# Editing a minibinder against a Burkholderia DsbD N-terminal domain protein

The surface this binder covered ran from a hydrophobic helix near the start of the target chain, through the following loop, to a strand and proline-rich loop near the far end. The target was a protein-disulfide reductase DsbD N-terminal domain-containing protein from Burkholderia, and the binder had 68 residues, with five strands and a helix.

Target sequence: MEDRKLARRALLTWLAASCVLAVLPNARAESELLSPEEAFRVSARLVNAKTVELDYIIAPGYHLYRGRLAFVTDNAAVRVISVSVPPPESAFDAALGERTEFYAGRVTVRVILSGPNVPVRLTARGQGCAVGRVCYPPFSRTFYVPSMKGAKG

Starting binder: GEYIVTFKRKDGKVYKWNAKKDEWEEVPIKEFLKFLESVENGPLKLKQLVPWKDDGDDYMRLVVVKRQ

Predicted starting complex, target first:
């Protein structure tokens, strides 16, 4: 299964701005890198009207950077006023040539919102690495956060 | 070892991920086409091809190694 011509054709098709993902052959080897969606799985839970918990499940062999976590809403009146993260791990990252703070396994992040109790879309931005192989570009995940009916202090 | 490259297509332009600089670098189409030719005709062997979408943009990652 020599895929040099396959890779070239896939990339040419991708360049042409077609629906490439639906038609491209998926050429994977046994030790393949995960997609960002597989490597960094994120889910959200509304704890109360102002608090969203985000659960990150990080695949084995991957690290999620502490310093690249960022959270925004699609409504200027609803602001992120607090982001609580657990203590990170720290190690020298030879690929980056610097010491980094990261998470492995599972991590729960608590995001506190301020502003009116209205529905918003919360976007969680992140970035991580396949350890010893490659650091991934930034990714984002967007969650619908409904208003909480009858919510009170 | 491995040569890992990630491309993003946005607004008709192609970008390559520079992991050391933590940034996207625009790739002129001529350079992109030369890269495709080097994968087809050069000393490289494709190990993995992974497409995905994120935030409305289209991505493609290749993992290639030298044939030796």
């Amino acid at each position: 299964m020599e895929d040099r011509k396959l890779a070239r054709r896939a990339l040419l098709t991708w360049l042409a701005a077609s629906c490439v993902l639906a038609v491209l052959p998926n050429a994977r080897a046994e030790s393949e890198l995960l997609s960002p969606e597989e490597a960094f799985r994120v889910s959200a839970r509304l704890v109360n009207a102002k608090t969203v918990e985000l659960d990150y499940i990080i695949a084995p062999g991957y690290h999620l950077y502490r310093g690249r976590l960022a959270f925004v809403t699609d409504n200027a009146a609803v602001r992120v006023i607090s982001v609580s993260v657990p203590p990170p791990e720290s190690a020298f990252d030879a690929a980056l040539g610097e010491r980094t703070e990261f998470y492995a396994g599972r991590v729960t992040v608590r995001v506190i919102l301020s502003g009116p109790n209205v529905p918003v879309r919360l976007t969680a931005r992140g970035q991580g690495c396949a350890v010893g192989r490659v650091c991934y570009p930034p990714f984002s995940r967007t969650f619908y956060v409904p208003s909480m009916k009858g919510a009170k202090g | 070892g491995e040569y890992i490259v990630t491309f993003k297509r946005k607004d008709g332009k192609v970008y390559k991920w520079n992991a050391k600089k933590d940034e996207w670098e625009e790739v002129p189409i001529k350079e992109f086409l030369k890269f495709l030719e080097s994968v087809e005709n050069g000393p490289l062997k494709l190990k993995q091809l992974v497409p995905w979408k994120d935030d409305g943009d289209d991505y493609m990652r290749l993992v290639v190694v030298k044939r030796q």

Nothing here was measured: the structures were predicted, and a computational model judged the changes in binding. Each variant was built on the best design so far, called the baseline, and compared with it.

At the outset, binder Trp17 and Gln48 hydrogen-bonded to the backbone of target Cys135 and Leu33, respectively. Binder Arg61 reached the same Leu33 loop, while Phe7, Arg9, Phe32 and Met60 gathered around target Trp14.

## Pro51 to Lys

Changing Pro51 to Lys in the binder's fourth strand gave a variant that ranked better. Proline had rested against target Leu24, whereas lysine found no lasting partner. Elsewhere, binder Asp54 gained a hydrogen bond to target Ser140, and Gln48 stopped packing against target Leu33. Proline lacks a backbone NH and fits strands poorly, so its removal may have been what helped. Lys51 was carried forward.

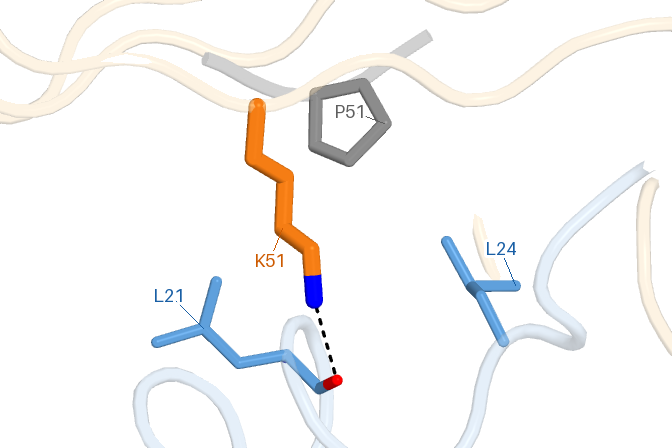
Pro51 to Lys near target Leu21 and Leu24, with the old side chain gray, the new one orange and target residues blue. These views use one predicted model apiece and draw its polar contacts as dashes; only those that persist from model to model count as bonds in the text.

## Ile4 to Leu and Met60 to Arg

With Ile4 to Leu in the first strand and Met60 to Arg in the fifth, the binder ranked far lower, and the model could not place it reliably. Ile4 had packed against target Leu33 and Val134; Met60 had no consistent contact in this baseline. Either reshaping that packing or introducing a charge could have been responsible.

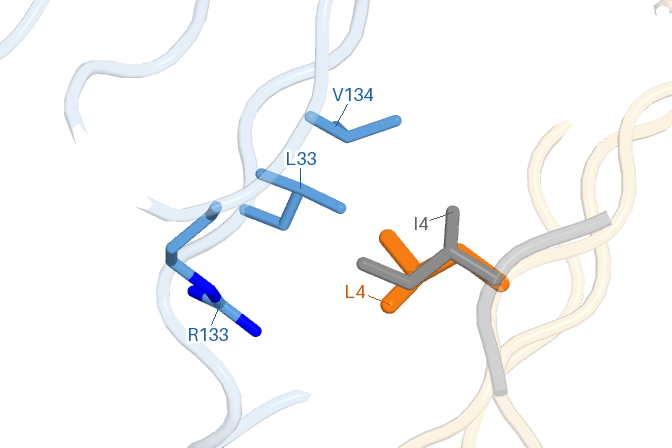
Ile4 to Leu, overlaid on the earlier pose, with target Leu33, Arg133 and Val134.

## Glu2 to Asp

Shortening Glu2 to Asp, in the binder's opening loop, left the ranking about the same. Glutamate had formed a salt bridge with target Arg133 that aspartate did not maintain, suggesting that this ion pair contributed little. The baseline kept Glu2.

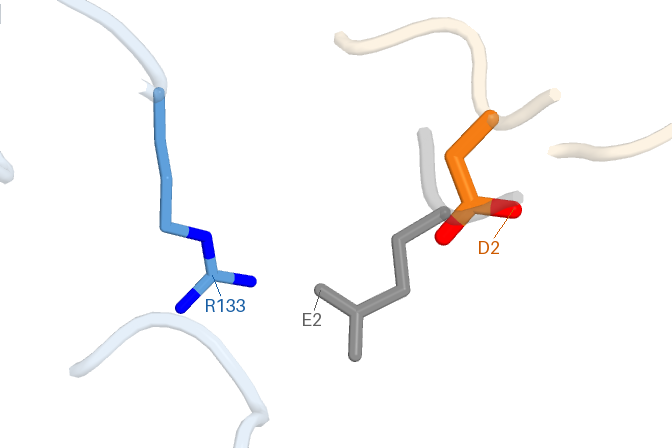
Glu2 to Asp beside target Arg133.

## Lys51 to Tyr and Met60 to Ile

The strand edits Lys51 to Tyr and Met60 to Ile came out level with the baseline and were not kept. Where the old residues had no regular partners, Tyr51 touched target Trp14 and Leu21, and Ile60 touched Leu11 and Trp14. Binder Lys47 also gained a salt bridge to target Glu30. More hydrophobic contact with the helix brought no net advantage.

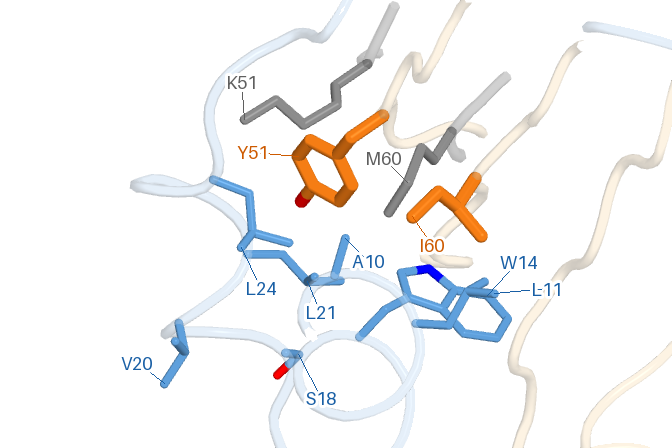
Lys51 to Tyr and Met60 to Ile, with target residues including Leu11, Trp14 and Leu21.

## Leu46 to His and Leu49 to Lys

Combining Leu46 to His and Leu49 to Lys, both in the fourth strand, made the binder far less likely to bind, by the model. No dependable pose emerged. Leu46 had held no stable contact, and Leu49 only grazed target Asn26 and Ala27, so lost contacts explained little. Polar replacements may have disturbed the binder's own packing.

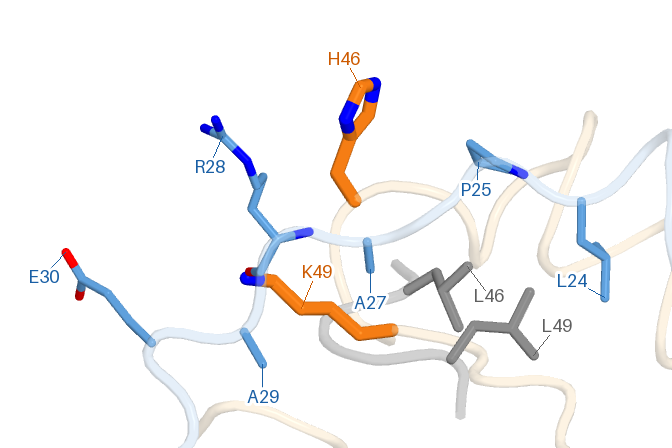
Leu46 to His and Leu49 to Lys, superimposed on the earlier pose, near the target stretch from Leu24 to Glu30.

## Phe32 to Tyr and Gln48 to Leu

Phe32 to Tyr in the binder's helix, together with Gln48 to Leu in the fourth strand, was far inferior by the score, and its placement was uncertain. Phe32 had no persistent contact in this baseline, but Gln48 had hydrogen-bonded to target Ser31 and the backbone of Leu33. A leucine side chain cannot make such bonds, a plausible cause, although the tyrosine was not tested separately.

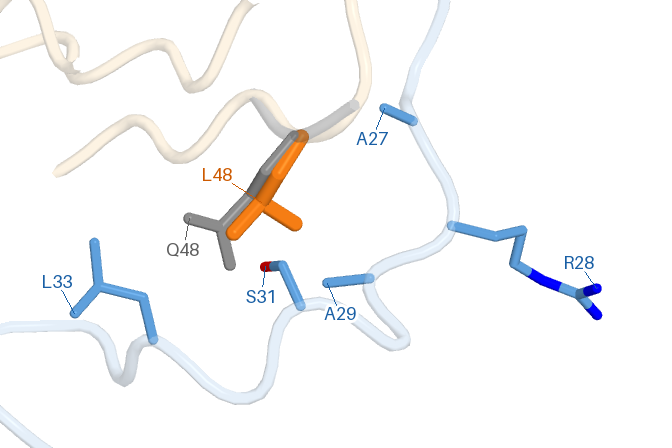
Gln48 to Leu, laid over the earlier pose, with target Arg28, Ser31 and Leu33.

## Asp22 to Asn and Leu33 to Asn

The variant with Asp22 to Asn in the third strand and Leu33 to Asn in the binder's helix was predicted to bind more tightly. Asn22 kept the hydrogen bond to target Gln127 but gave up the salt bridge to Arg68. Binder position 33 had no sustained target contact before or after. The contacts did not explain the gain, though they suggested that position 22 needed no negative charge. Both edits entered the baseline.

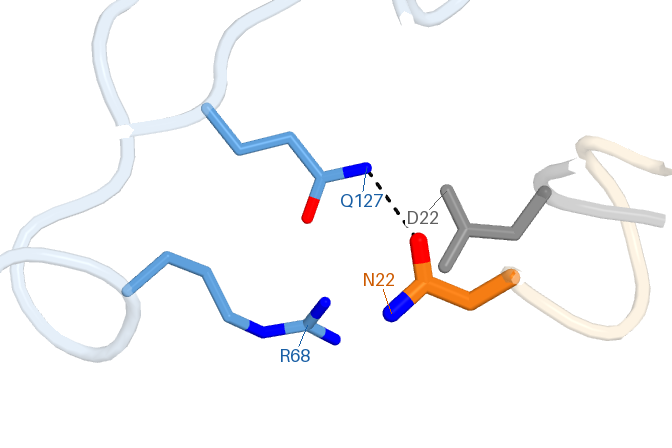
Asp22 to Asn beside target Arg68 and Gln127.

## Leu46 to Met and Gln48 to Ile

A much lower ranking followed Leu46 to Met and Gln48 to Ile in the fourth strand, and the model settled on no reliable arrangement. Leu46 had not engaged the target, while Gln48 had hydrogen-bonded to target Glu32 and the Leu33 backbone. Losing the amide was again a likely cause, and again a second edit clouded the reading.

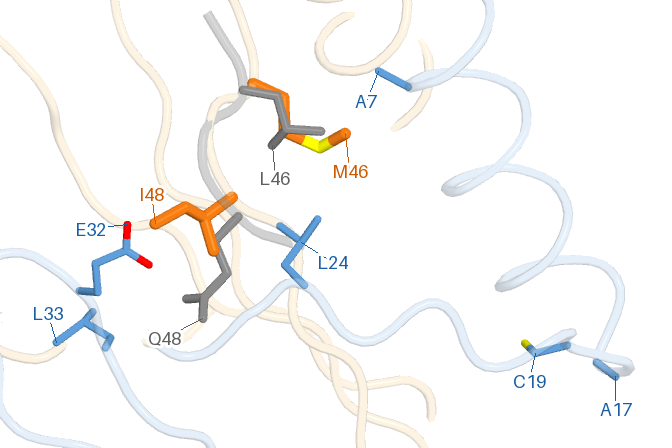
Leu46 to Met and Gln48 to Ile, with target residues including Leu24, Glu32 and Leu33.

## Tyr59 to His and Arg61 to Met

In the fifth strand, Tyr59 to His with Arg61 to Met proved superior by the score. Neither residue at 59 held on to the target. Arg61 had hydrogen-bonded to target Tyr136 and the backbone of Leu33 and Leu34; Met61 gave up those bonds and packed against Leu33 and Tyr136.

The pose shifted, adding packing from binder Ile4, Gln48 and Trp52 to target Arg133, Leu33 and Ser35, respectively, while Asp54 lost a hydrogen bond to Ser140. Flexible, uncharged methionine may have suited this hydrophobic spot, but the credit belonged to the pair. Both were carried forward.

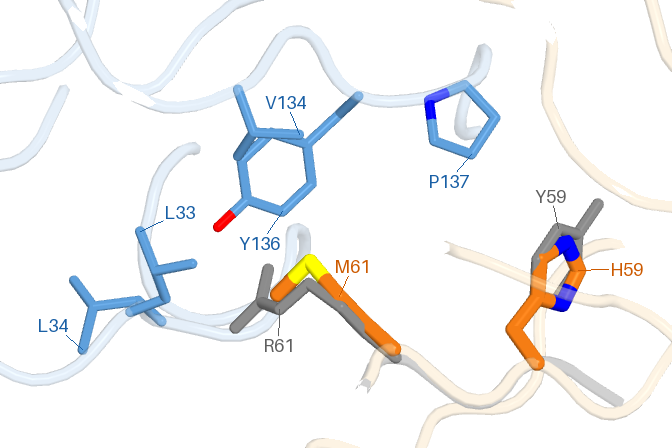
Tyr59 to His and Arg61 to Met, with the old binder laid onto the new pose, near target Leu33, Leu34 and Tyr136.

## Ala19 to Met and Met61 to Tyr

Pairing Ala19 to Met, in a binder loop, with Met61 to Tyr ranked far worse. Alanine had only brushed target Leu96 and Cys135, whereas Met19 packed against Val134 and Cys135. Tyr61 kept methionine's partners and added packing on Leu34 and hydrogen bonds to the Leu33 and Leu34 backbone. The pose moved, so the extra bulk at either site may have pushed the binder out of a better fit.

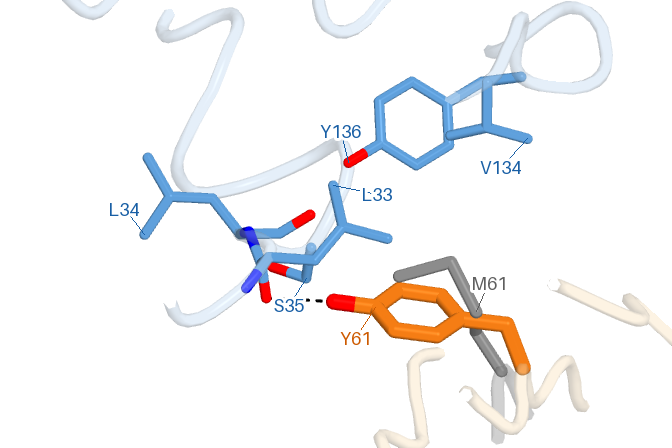
Met61 to Tyr among target Leu33, Leu34, Val134 and Tyr136.

## Leu46 to Glu and Met61 to Phe

Leu46 to Glu plus Met61 to Phe was predicted to bind more weakly. Position 46 stayed out of regular contact. Phe61 packed against target Leu34 as well as Leu33 and Tyr136, and the pose shifted. Taken with the tyrosine variant, this hinted that a rigid ring fitted less well than methionine, though neither ring was tested alone.

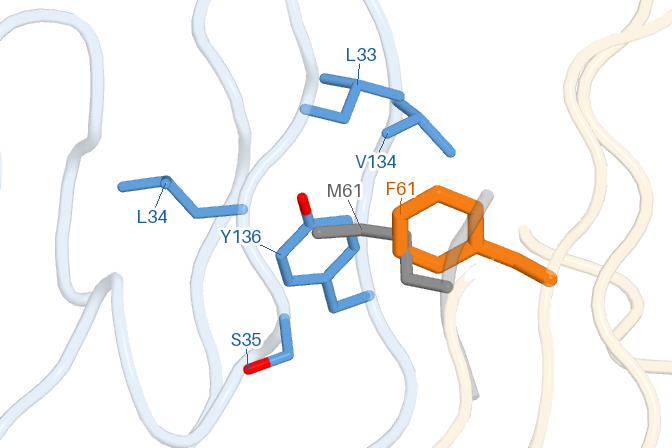
Met61 to Phe beside target Leu33, Leu34 and Tyr136.

## Leu62 to Tyr

Replacing Leu62 with Tyr in the fifth strand made no real difference to the ranking. Neither side chain consistently reached the target. The binder shifted, and its Arg9 and Met60 came away from target Trp14, apparently at little cost. Leu62 stayed.

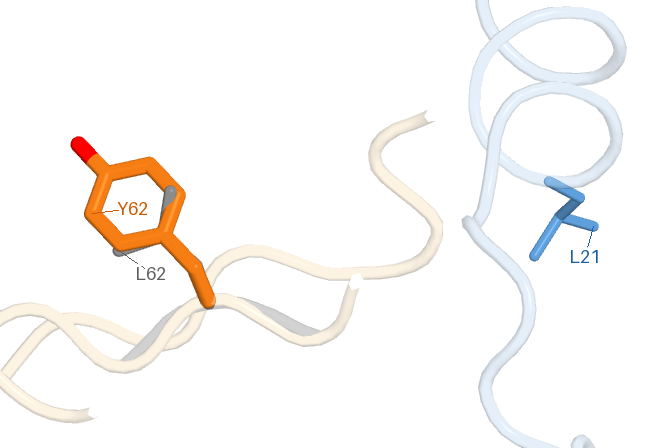
Leu62 to Tyr, shown with target Leu21.

## Asn22 to Gln and Leu36 to Val

Asn22 to Gln, combined with Leu36 to Val in the binder's helix, ranked alongside the baseline and was not adopted. The longer amide kept the bond to target Gln127 and also bonded to and packed against Arg68. Val36 touched target Leu11, where leucine had lacked a firm contact. As the pose moved, binder Trp17 lost its bond to the Cys135 backbone, so gains and losses may have cancelled.

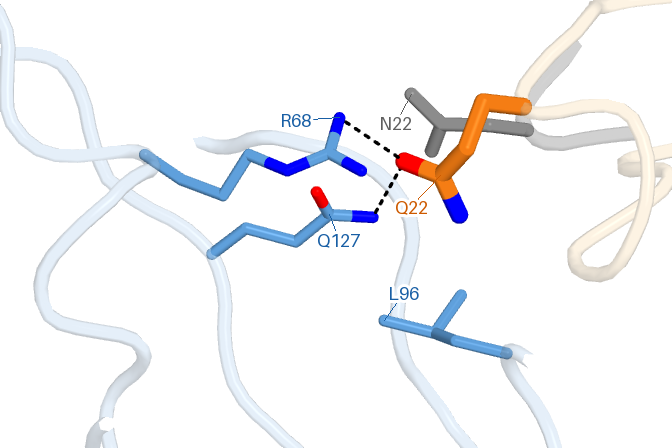
Asn22 to Gln with target Arg68, Leu96 and Gln127.

## Ile4 to Leu and Leu49 to Phe

The binder ranked lower with Ile4 to Leu and Leu49 to Phe. In a shifted pose, Leu4 still met target Leu33 and Val134 but no longer Arg133. Phe49 reached target Ser18 and Leu21, a contact leucine had lacked. Isoleucine's branching near the backbone may suit the first strand better, but both tests of Leu4 included another edit.

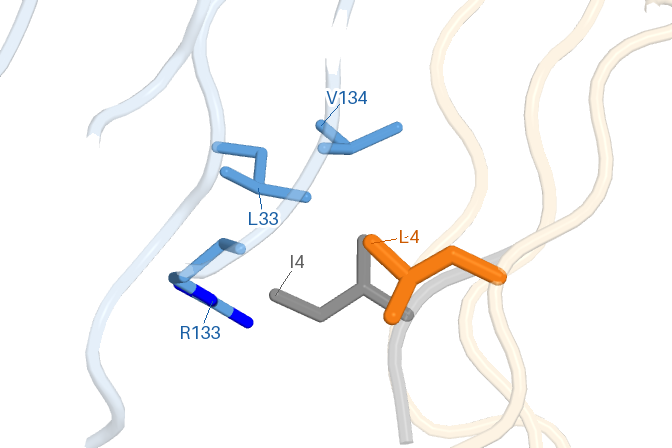
Ile4 to Leu against target Leu33, Arg133 and Val134.

## Arg9 to Val and Leu49 to Ile

Arg9 to Val in the first strand and Leu49 to Ile in the fourth left predicted binding essentially unchanged. Valine lost arginine's packing against target Trp14, and position 49 remained without a stable partner. The pose shifted, bringing binder Val50 against target Leu33. Arg9 seemed dispensable, but the baseline stood.

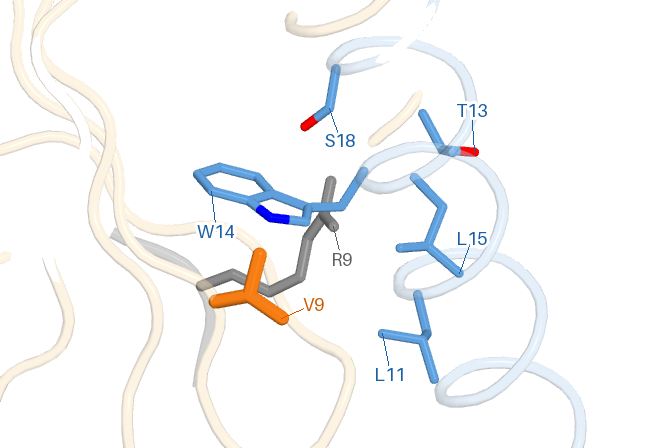
Arg9 to Val near target Leu11, Trp14 and Leu15.

## Phe7 to Leu and Glu40 to Tyr

Phe7 to Leu in the first strand and Glu40 to Tyr in the helix were, together, neither superior nor inferior by the score. Leu7 lost the contact with target Trp14, while Tyr40 reached Leu24 from a previously unengaged position. Binder Lys51 and Met60 also picked up target Leu21. One set of helix contacts appeared to substitute for another, and neither edit was kept.

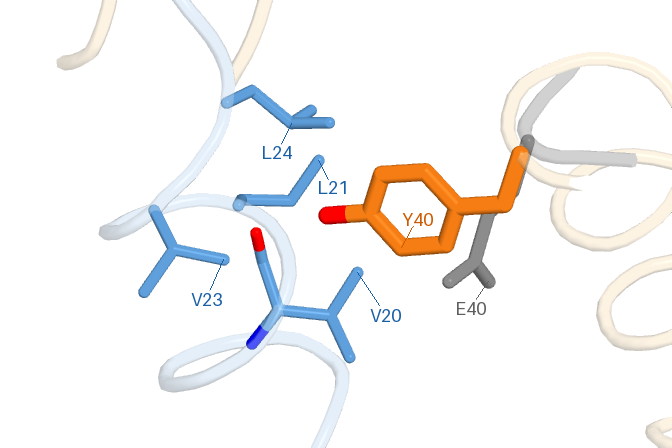
Glu40 to Tyr near target Val20, Leu21, Val23 and Leu24.

## Lys8 to Leu

Switching Lys8 to Leu in the first strand barely moved the ranking. Both side chains only skimmed target Trp14, so the added hydrophobicity probably had little to act on. Lys8 remained.

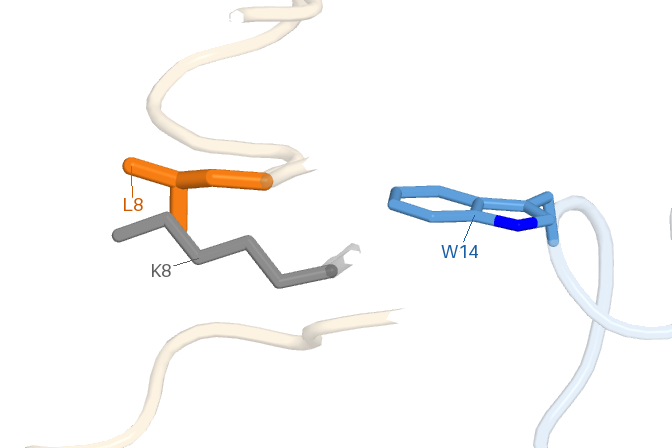
Lys8 to Leu beside target Trp14.

## Asn22 to Gly and Leu62 to Thr

With Asn22 to Gly and Leu62 to Thr, the design was less likely to bind, by the model. Glycine lost the hydrogen bond to target Gln127, and Thr62 gained only glancing contact with Leu33 and Tyr136.

The pose shifted. Binder Ile4 left target Leu33, Asp54 left Phe139, and Trp17 lost its Cys135 bond, although Trp52 reached Pro137 and Met61 reached Trp14. Losing the polar side chain at 22 may have loosened the fit, but threonine could also have contributed.

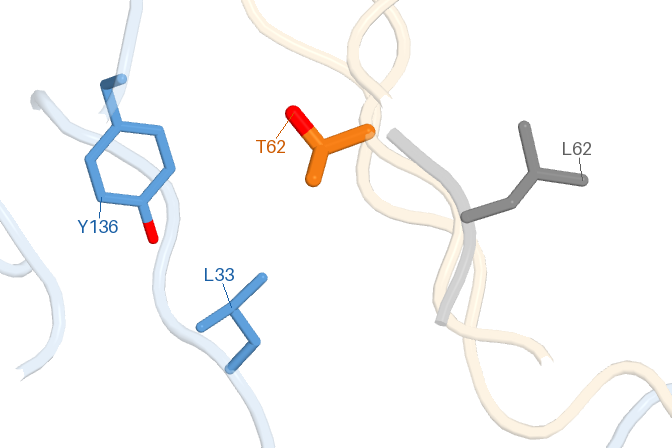
Leu62 to Thr, with the old binder superimposed on the new pose, near target Leu33 and Tyr136.

## Gln48 to Val

Gln48 to Val, on its own, ranked far worse. Glutamine had packed against target Glu32 and Leu33 and hydrogen-bonded to the Leu33 backbone; valine merely brushed Leu33 and Arg133. Binder Ile4 and Met61 also lost target Leu33, and Trp17 lost its Cys135 bond, with new contacts appearing at Trp14 and Val134. This single edit suggested that glutamine's reach and amide anchored the surrounding interface, consistent with the leucine and isoleucine variants.

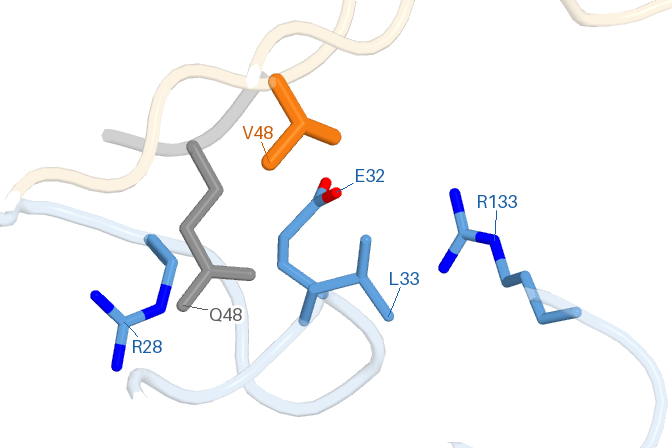
Gln48 to Val with target Arg28, Glu32, Leu33 and Arg133.

## The best design

The overall best carried Pro51 to Lys, Asp22 to Asn, Leu33 to Asn, Tyr59 to His and Arg61 to Met. It ranked far higher than the start and had a confidently predicted interface.

Final binder: GEYIVTFKRKDGKVYKWNAKKNEWEEVPIKEFNKFLESVENGPLKLKQLVKWKDDGDDHMMLVVVKRQ

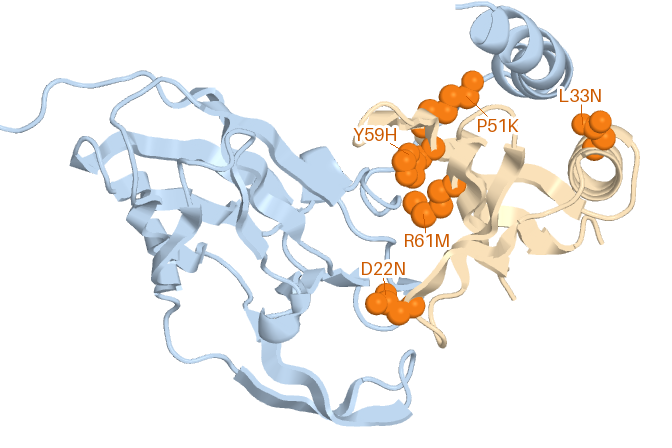
The whole final complex, with the target pale blue, the binder pale orange and side chains that differ from the start as orange spheres.

## What this target wants from a binder

The predictions favored a binder gripping the target's Leu33 loop and its Arg133 to Ser140 stretch. The clearest requirement was glutamine at binder position 48, bonded to the Leu33 backbone. Around it, evidence from paired edits favored isoleucine at 4, flexible methionine at 61 against target Leu33 and Tyr136, and an amide at 22 facing Gln127. Position 51 did better with lysine than with proline.

Binder Trp17 and Trp24 against the target's Pro137 region, Trp52 against Pro36, and Asp54 against Phe139 and Ser140 also carried the modelled interface, but were never edited. The salt bridge to Arg133 and individual contacts with Trp14 appeared expendable.

The predictions argued most strongly against aliphatic replacements for Gln48. More tentatively, they disfavored aromatic rings at 61, leucine at 4, glycine at 22, arginine at 60 and polar residues at 46 or 49. They gave no reason to add bulk simply to touch more of the target.